The target is a nucleotidyltransferase family protein from Parabacteroides, possibly a single domain of it.

Target sequence: MYIQQAIRKDVNRFTTICREHGIKTLYAFGSSVTDQFNPETSDIDLLVEMEDMEPMERGEKLLSLWDKLEAFFHRKVDLLTQKATTNPFLLQSINVTKLLLYDNQRKKVLI

Starting antibody Fv, numbered sequentially along each chain: VH: DVQLQESGPSLVKPSQTLSLTCSVTGDSFSSIFWSWIRKFPGNRLEYMGYVFDDEFTGYNPSLKSRISITRDTSKNQYYLDLNSVTTEDTATYYCANVSGYYWGQGTLVTVSA VL: DIVLTQSPATLSVTPGNSVSLSCRASQSINSYLHWYQQKSHESPRLLIKYASNLLSGIPSRFRGRGRGTRFRLSINSVETEDFGMYFCQQGLNRLRTFGGGTKLEIK

In silico complex, binder last:
């Protein structure tokens, strides 16, 4: 899968990004976890759950996280939270396809 | 793809509140950060601020006492309120996502007595 | 606040010639610098993200480079559709700002 290969090229940088932003879990979903991913044109779709924190800090960290993930992958990243996703069919599709990339309990990238 | 459309008054009197709506259609999961930018006469762009998750906003310090950006996720809309406007607030107002990939067409708002 | 200074303010060029536009930041923004084009009566169009990443659908005659405080946008062999305003925008932190713009016009 493209996303796992991209992370493996610089696991330390990816892990640092995740640790610095107060992430509980990070998942990939959609075409980024399938053979349909096109390295030239496809976006990276991510679902993040943040640790509990003050709303101002949470917003600043989400914005920073999104910028750093786009820089890391060199392509557009669509970053979602569970709270911001209101379409029940999209939620179901995400839950069927999602791949765990980072889990704070383990404090490591899961590739 | 995502489409953004500004709506609201084209003329506002000084001291009133300028209120605009951005309607978002298409793929609703593309971004969680929504912003307002304005272009003044003379082609200067100003980043006004953004909203995320209804609980977090980032405002341009020059507007901080006058600006409010809010959203209604059930309607896929977000809003700009700019209080106590003057003729210097005359500009074309754009809604856009924070990444800059998607922009509305812009709406000219004139502040005149 | 991070101030972006674009130069020149106006750049006149004959189609077919190449140009380079400058954006200077008041402090290091690493590579968090983006370039937009805006033609008359149109919305801004994102050309380049993170100093050098050309967006899909943007002609390859556009190239960005730079890091830290100095950035450039190059256009090889300018075409008539390239005339308009060009803005740099920084996104290092939540305070996002635009440069003053460079007008690219026909000579």
């Amino acid at each position: 899968m493209y996303i796992q290969q991209a992370i493996r090229k610089d696991v330390n940088r990816f892990t640092t990004i995740c640790r610095e932003h107060g992430i509980k879990t990070l998942y990939a979903f959609g075409s980024s976890v399938t053979d349909q991913f096109n390295p030239e044109t496809s976006d990276i779709d991510l679902l993040v759950e943040m640790e509990d924190m003050e709303p101002m800090e949470r917003g600043e960290k989400l914005l920073s996280l999104w910028d750093k993930l786009e820089a890391f992958f060199h392509r557009k990243v669509d970053l979602l939270t569970q709270k911001a996703t209101t379409n029940p069919f999209l939620l179901q599709s995400i839950n069927v396809t999602k791949l765990l990339l980072y889990d704070n309990q383990r404090k490591k990238v899961l590739i | 793809d995502v489409q953004l459309q500004e709506s609201g008054p084209s003329l506002v009197k000084p001291s009133q509140t300028l209120s605009l709506t951005c309607s978002v259609t298409g793929d609703s999961f593309s971004s969680i950060f929504w912003s307002w930018i304005r272009k003044f006469p003379g082609n200067r762009l100003e980043y006004m601020g953004y909203v995320f998750d209804d609980e977090f906003t980032g405002y341009n310090p020059s507007l901080k006492s006058r600006i409010s950006i809010t959203r209604d996720t059930s309607k896929n809309q977000y809003y700009l309120d700019l209080n106590s406007v003057t003729t210097e607030d005359t500009a074309t107002y754009y809604c856009a996502n924070v990444s800059g990939y998607y922009w509305g067409q812009g709406t000219l708002v004139t502040v005149s007595a | 606040d991070i101030v972006l200074t674009q130069s020149p303010a106006t750049l006149s060029v004959t189609p077919g010639n190449s140009v380079s536009l400058s954006c200077r930041a008041s402090q290091s923004i690493n590579s968090y610098l983006h370039w937009y084009q805006q033609k008359s009566h149109e919305s801004p169009r994102l050309l380049i993200k993170y100093a050098s990443n050309l967006l899909s659908g943007i002609p390859s005659r556009f190239r960005g480079r730079g890091r830290g405080t100095r950035f450039r946008l190059s256009i090889n062999s300018v075409e008539t559709e390239d005339f308009g305003m060009y803005f740099c925008q920084q996104g290092l932190n939540r305070l996002r700002t635009f440069g003053g713009g460079t007008k690219l016009e026909i000579k």

All structures and changes in binding described here are computed predictions, unconfirmed by measurement.

What happens when the starting sequence takes heavy-chain S99L and Y101E with light-chain K49V? Predicted binding is far weaker. In CDR-H3, Ser99 originally rests against target Trp66 and Tyr101 against target Lys76, while framework Lys49 forms a salt bridge with target Glu70. Removing that positive charge and adding an acid nearby may be costly, but the variant has no reliable pose to check.

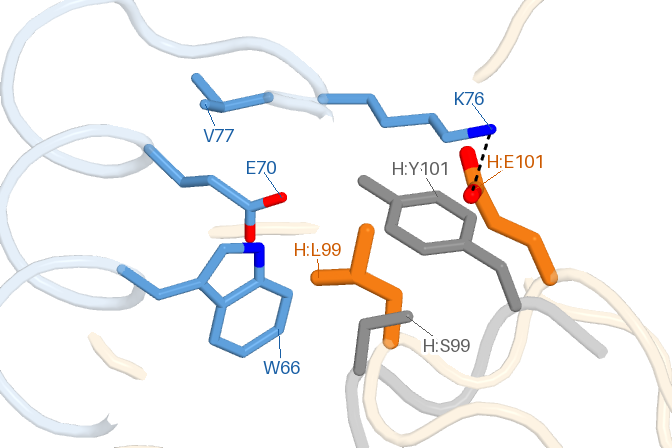
Heavy-chain S99L and Y101E near target Trp66, Glu70 and Lys76, with old side chains gray, new ones orange and target residues blue. Each close-up shows one of several predicted models, with close polar atoms joined by dashes; the discussion ignores those that don't recur across predictions.

How does the heavy-chain combination S30G, F56V and Y101A fare? It ranks lower. Ser30 only grazes target Asp78, but Phe56 in CDR-H2 covers target Pro55 and Gly59, and Tyr101 lies against Lys76. Smaller side chains plausibly give up that packing, although the model cannot place this variant with confidence.

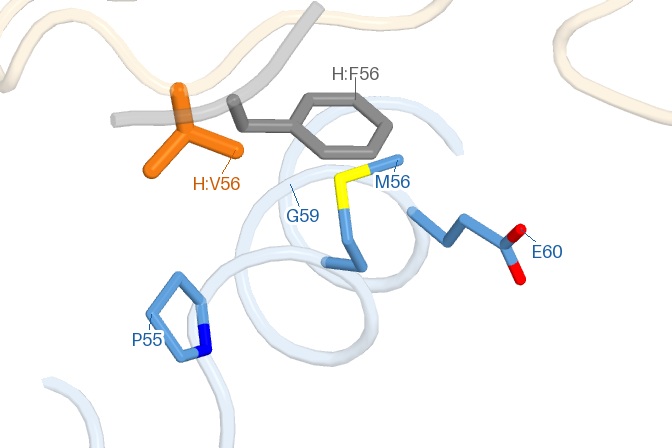
Heavy-chain F56V near target Pro55, Met56, Gly59 and Glu60.

What about heavy-chain F52D, Y101L and Y102L? These mutations are expected to hurt badly, and no dependable pose emerges. Phe52 normally sits on target Gly59 and Leu62, a nonpolar helical surface that would poorly accommodate a charge. The leucines also replace the rings beside target Lys76, including Tyr102, which hydrogen bonds to it.

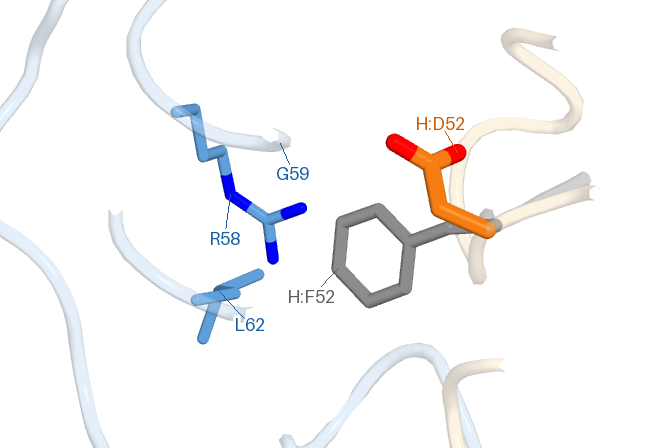
Heavy-chain F52D near target Arg58, Gly59 and Leu62.

What follows from heavy-chain D53Q with light-chain R94E and R96L? Predicted binding is weaker. In the parent sequence, Asp53 pairs with target Arg58, and the CDR-L3 residues Arg94 and Arg96 pair with target Glu60 and Asp67. The mutations remove these complementary charges and could set one acid against another, though the new pose is too uncertain to tell.

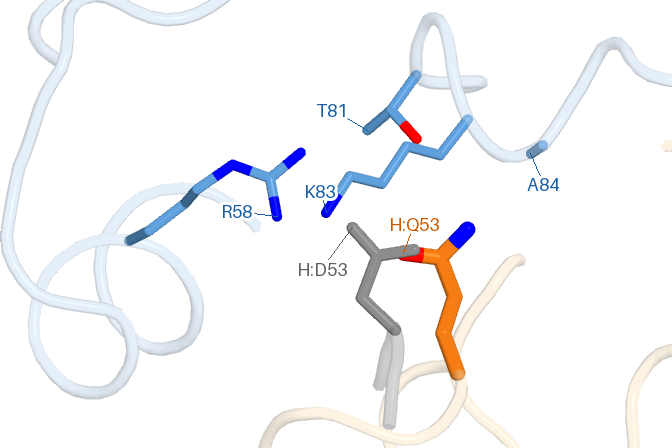
Heavy-chain D53Q near target Arg58, Thr81, Lys83 and Ala84.

How do heavy-chain S30L and light-chain Y50Q and R96E compare with the parent sequence? The variant ranks lower. Leu30 leans on target Asp78, while Gln50 trades the tyrosine's packing and hydrogen bond at target Glu70 for a bond to the Asp67 backbone. Glu96 keeps no lasting contact, probably because the acidic Asp67 repels it. Small gains elsewhere apparently fail to compensate.

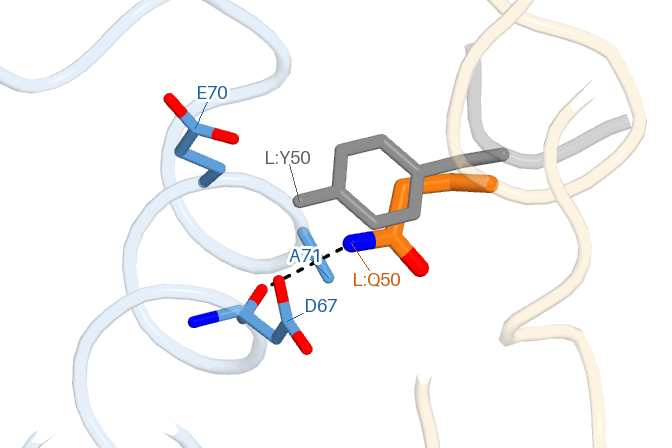
Light-chain Y50Q near target Asp67, Glu70 and Ala71.

What is the effect of heavy-chain Y101F and Y102R with light-chain G91L? They are expected to hurt. Both heavy-chain positions let go of target Lys76, whose charge may repel the new arginine, and Leu91 brushes target Asp67 no more than glycine does. The pose shifts, and other contacts go, including the salt bridge to target Arg58.

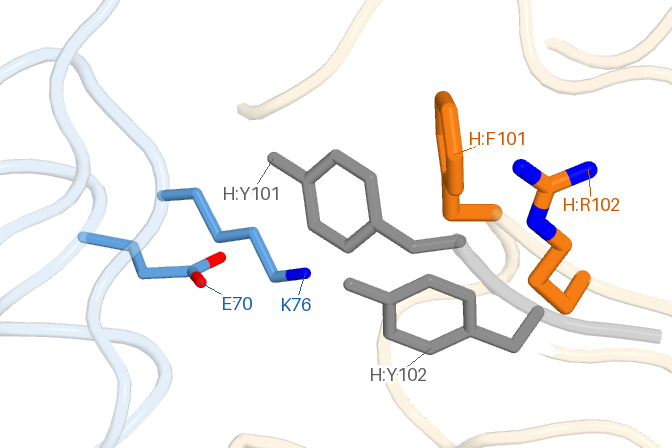
Heavy-chain Y101F and Y102R near target Glu70 and Lys76.

Where do heavy-chain I32S and Y102D with light-chain R96L land? They rank far lower, so the starting sequence remains the parent. The mutations remove the side chains that meet target Leu80 (Ile32), Lys76 (Tyr102), and Leu63 and Asp67 (Arg96). These scattered losses may add up, but without a trustworthy pose the cause stays uncertain.

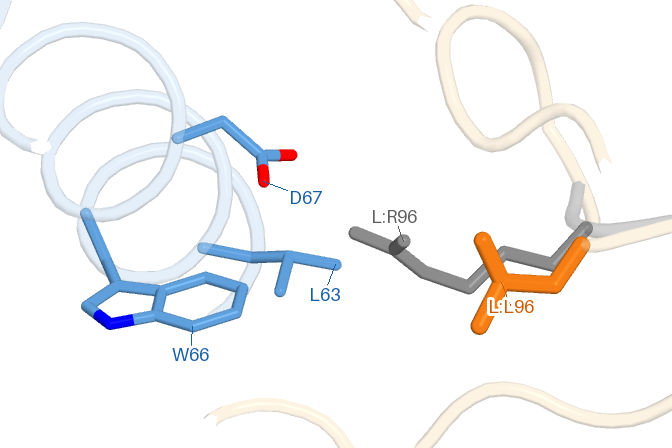
Light-chain R96L, laid onto the earlier design's pose, near target Leu63, Trp66 and Asp67.

What do heavy-chain S99Q and light-chain G91S do? Predicted binding is stronger, and this variant becomes the parent sequence. Gln99 keeps the contact with target Trp66 and reaches farther than serine, hydrogen bonding to Asp67 and Glu70. Heavy-chain Tyr101 now bonds to Glu70 too, whereas Ser91 only skims Asp67. A long, polar side chain seems to suit this acidic stretch of helix, though the two mutations are not tested separately.

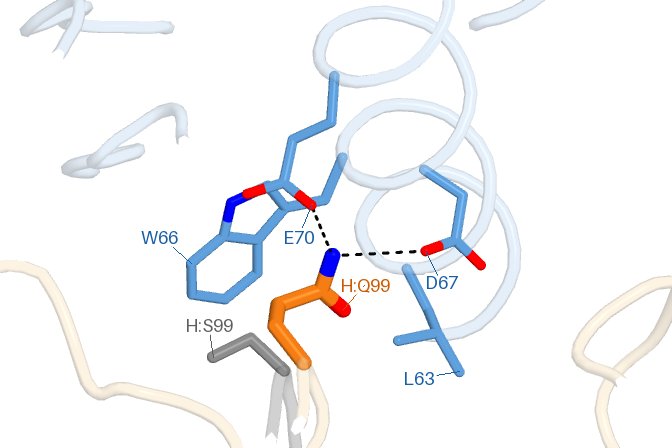
Heavy-chain S99Q near target Leu63, Trp66, Asp67 and Glu70.

What comes of adding heavy-chain F33Y and light-chain Y32F? Predicted binding is about the same. Tyr33 in CDR-H1 retains its packing on target Leu62, Leu63 and Trp66 and adds a hydrogen bond to the Gly59 backbone. Phe32 in CDR-L1 touches target Lys68 as well as Asp67. Heavy-chain Phe29 loses target Leu90, perhaps offsetting these gains, and neither mutation is kept.

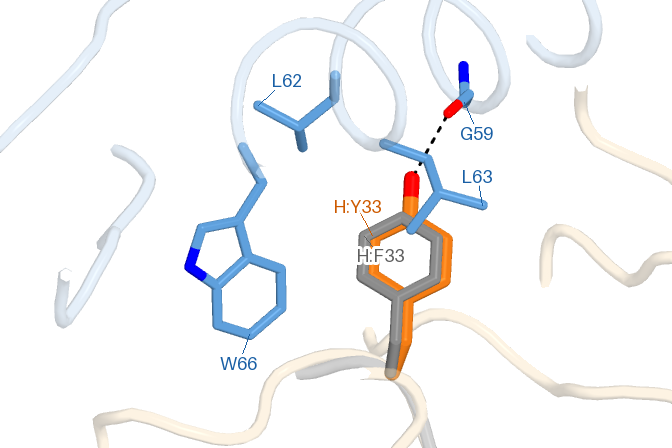
Heavy-chain F33Y near target Gly59, Leu62, Leu63 and Trp66.

How does the parent sequence respond to heavy-chain S30D with light-chain Y50F and R94S? Its rank hardly moves, and it stays the parent. Asp30 sits near the like charge of target Asp78, Phe50 keeps its packing but loses the hydrogen bonds to Asp67 and Glu70, and Ser94 gives up the Glu60 salt bridge. The contacts do not explain why this costs so little.

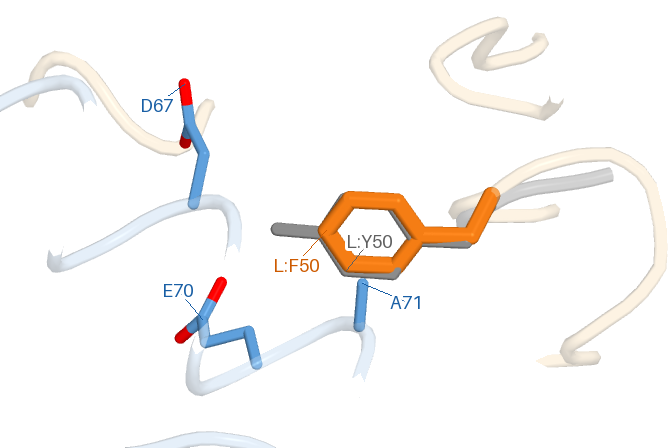
Light-chain Y50F near target Asp67, Glu70 and Ala71.

And heavy-chain S30L with heavy-chain Y50W? The pair ranks level with the parent sequence and is not retained. Position 30 moves from target Asp78 to Leu80 on the same strand, but heavy-chain Phe29 loses Leu80, so one contact seems to replace another. Trp50 covers target Leu63 as tyrosine does, and a new salt bridge from heavy-chain Asp54 to target Lys83 brings no evident benefit.

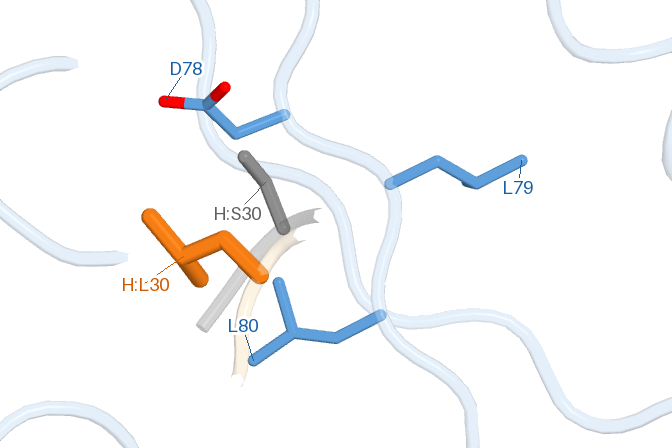
Heavy-chain S30L near target Asp78, Leu79 and Leu80.

What if heavy-chain F29H joins heavy-chain F33Y and light-chain Y32F? Again predicted binding is essentially unchanged, as is the parent sequence. Tyr33 and Phe32 repeat their earlier contacts, while His29 holds target Leu80 but not Leu90. Since the pair behaves similarly without F29H, position 29 appears to tolerate a smaller, more polar ring.

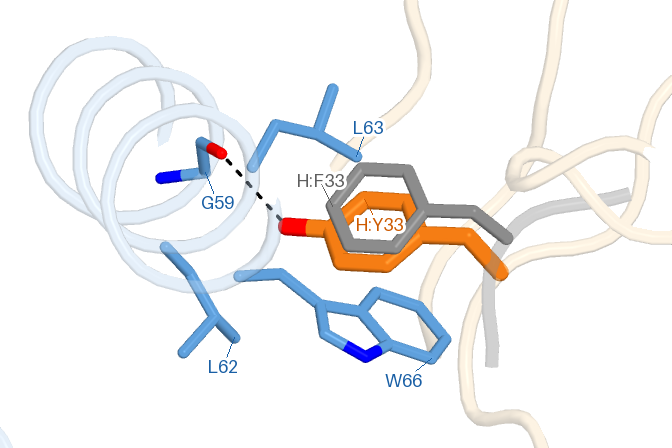
Heavy-chain F33Y near target Gly59, Leu62, Leu63 and Trp66.

How do heavy-chain Y50I and Q99I perform? Predicted binding is weaker. Ile50 still meets target Leu63 and Ile99 still meets Trp66, but isoleucine cannot make the glutamine's hydrogen bonds to Asp67 and Glu70. That is the likeliest cause, and it agrees with the earlier variant carrying leucine at 99.

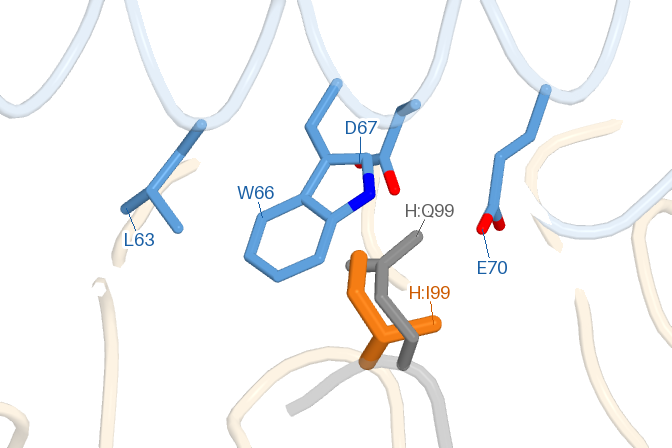
Heavy-chain Q99I near target Leu63, Trp66, Asp67 and Glu70.

What results from heavy-chain F52Y and Y102Q with light-chain N53H? The variant ranks about the same and is set aside. Tyr52 keeps target Leu62 but leaves Gly59, Gln102 loses the hydrogen bond to target Lys76, and His53 in CDR-L2 rests on target His74 instead of bonding to it. Tyrosine at 102 therefore seems replaceable, at least in this combination.

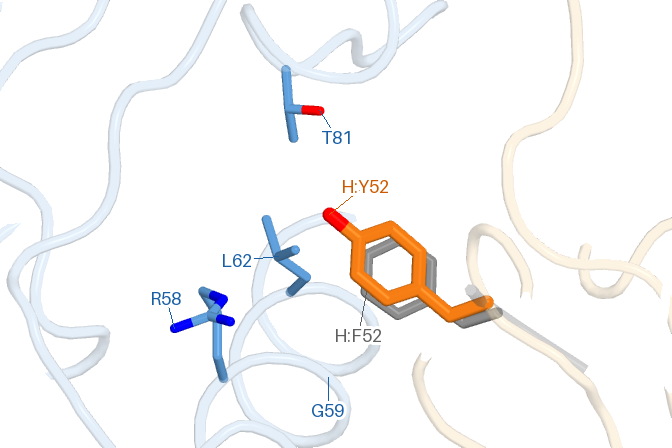
Heavy-chain F52Y near target Arg58, Gly59, Leu62 and Thr81.

What is predicted for heavy-chain Y50F, D53T and V98W? They are expected to hurt. Phe50 and Trp98 contact target Leu63 just as their predecessors do, so the bulkier tryptophan finds no new partner. Thr53 loses the salt bridge to target Arg58, and heavy-chain Phe29 slips off Leu80. Lost charge pairing or crowding could be responsible.

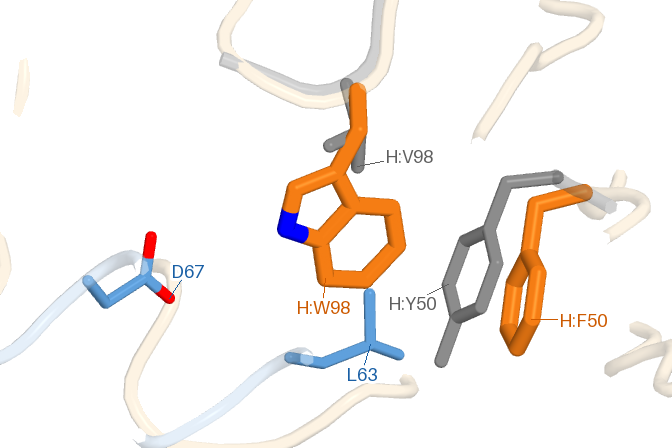
Heavy-chain V98W and Y50F near target Leu63 and Asp67.

Where does a variant with heavy-chain F56Y and Y101F and light-chain R96K stand? It ranks lower. Tyr56 adds target Glu60 to its contacts, but Phe101 lacks the hydroxyl that bonds to Glu70, and Lys96 fails to keep the Asp67 salt bridge. Preserving ring or charge alone seems insufficient here, perhaps because these acids need precisely placed hydrogen-bond donors.

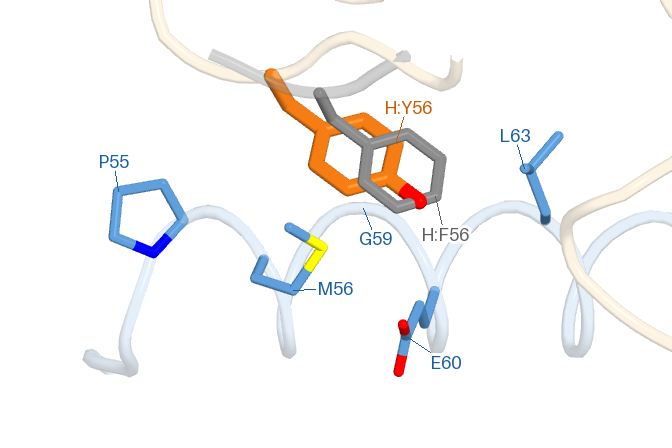
Heavy-chain F56Y near target Pro55, Met56, Gly59, Glu60 and Leu63.

What happens with heavy-chain F52L and F56Y and light-chain N53W? Predicted binding is stronger, and all three enter the parent sequence. Leu52 keeps target Gly59 but not Leu62, and Tyr56 moves from Met56 and Gly59 to Pro55. Trp53 exchanges a hydrogen bond to target His74 for packing across His74 and Arg75, while heavy-chain Asp53 gains target Ala84. The broad indole on that loop is a plausible contributor, although no mutation is isolated.

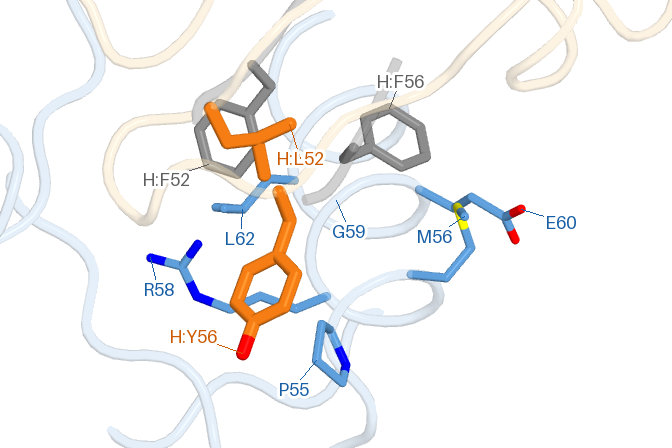
Heavy-chain F52L and F56Y near target Pro55, Arg58, Gly59 and Leu62.

What does heavy-chain F33Y do alongside light-chain L92E and N93G? The combination is expected to help and is carried forward. Tyr33 keeps only target Trp66, and heavy-chain Phe29 loses Leu80. In CDR-L3, Glu92 makes a glancing contact with target Lys68 where leucine has none, and position 93 stays out of contact. These contacts do not account for the gain, which might reflect charge attraction or a more accommodating loop.

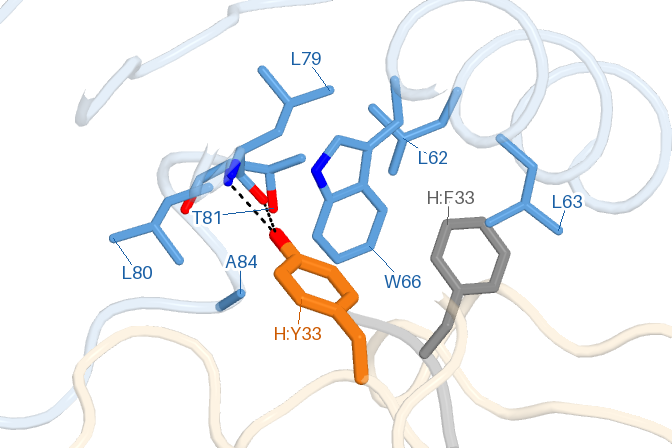
Heavy-chain F33Y near target Leu62, Leu63, Trp66 and Leu80.

That variant is the best overall and ranks far higher than the start, with a confidently modelled interface. It carries heavy-chain F33Y, F52L, F56Y and S99Q and light-chain N53W, G91S, L92E and N93G.

Final sequence: VH: DVQLQESGPSLVKPSQTLSLTCSVTGDSFSSIYWSWIRKFPGNRLEYMGYVLDDEYTGYNPSLKSRISITRDTSKNQYYLDLNSVTTEDTATYYCANVQGYYWGQGTLVTVSA VL: DIVLTQSPATLSVTPGNSVSLSCRASQSINSYLHWYQQKSHESPRLLIKYASWLLSGIPSRFRGRGRGTRFRLSINSVETEDFGMYFCQQSEGRLRTFGGGTKLEIK

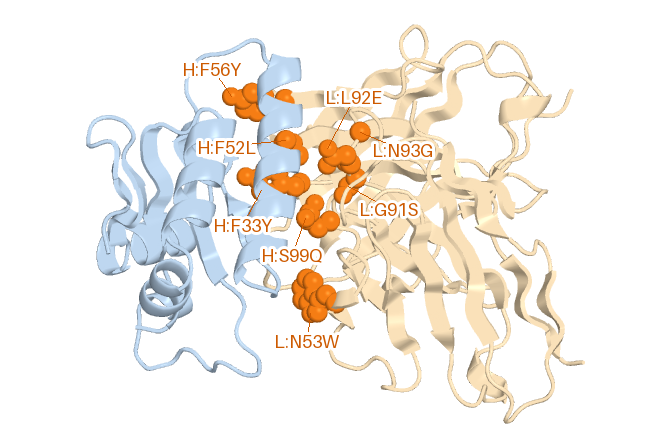
The whole final complex, with the target pale blue, the binder pale orange and side chains that differ from the start as orange spheres.

The predictions favor a binder that surrounds target Asp67 and Glu70 with hydrogen-bond donors and positive charge: heavy-chain Gln99 and Tyr101, and light-chain Lys49, Tyr50, Ser91 and Arg96. The nonpolar part of that helix, including Pro55, Gly59, Leu62, Leu63 and Trp66, suits aromatic or aliphatic side chains at heavy-chain 33, 50, 52, 56 and 98. At the edges, the favored design places light-chain Trp53 on target His74 and Arg75, and heavy-chain Asp53 and Glu55 against Thr81 and Lys83. Heavy-chain 29, 30 and 102 and light-chain 94 appear more forgiving.

Because the mutations come in groups, the cautions are inferences. The predictions argue against replacing heavy-chain Tyr101, heavy-chain Asp53 or light-chain Arg96, putting a purely hydrophobic residue at heavy-chain 99, or placing an acid on the nonpolar patch at heavy-chain 52.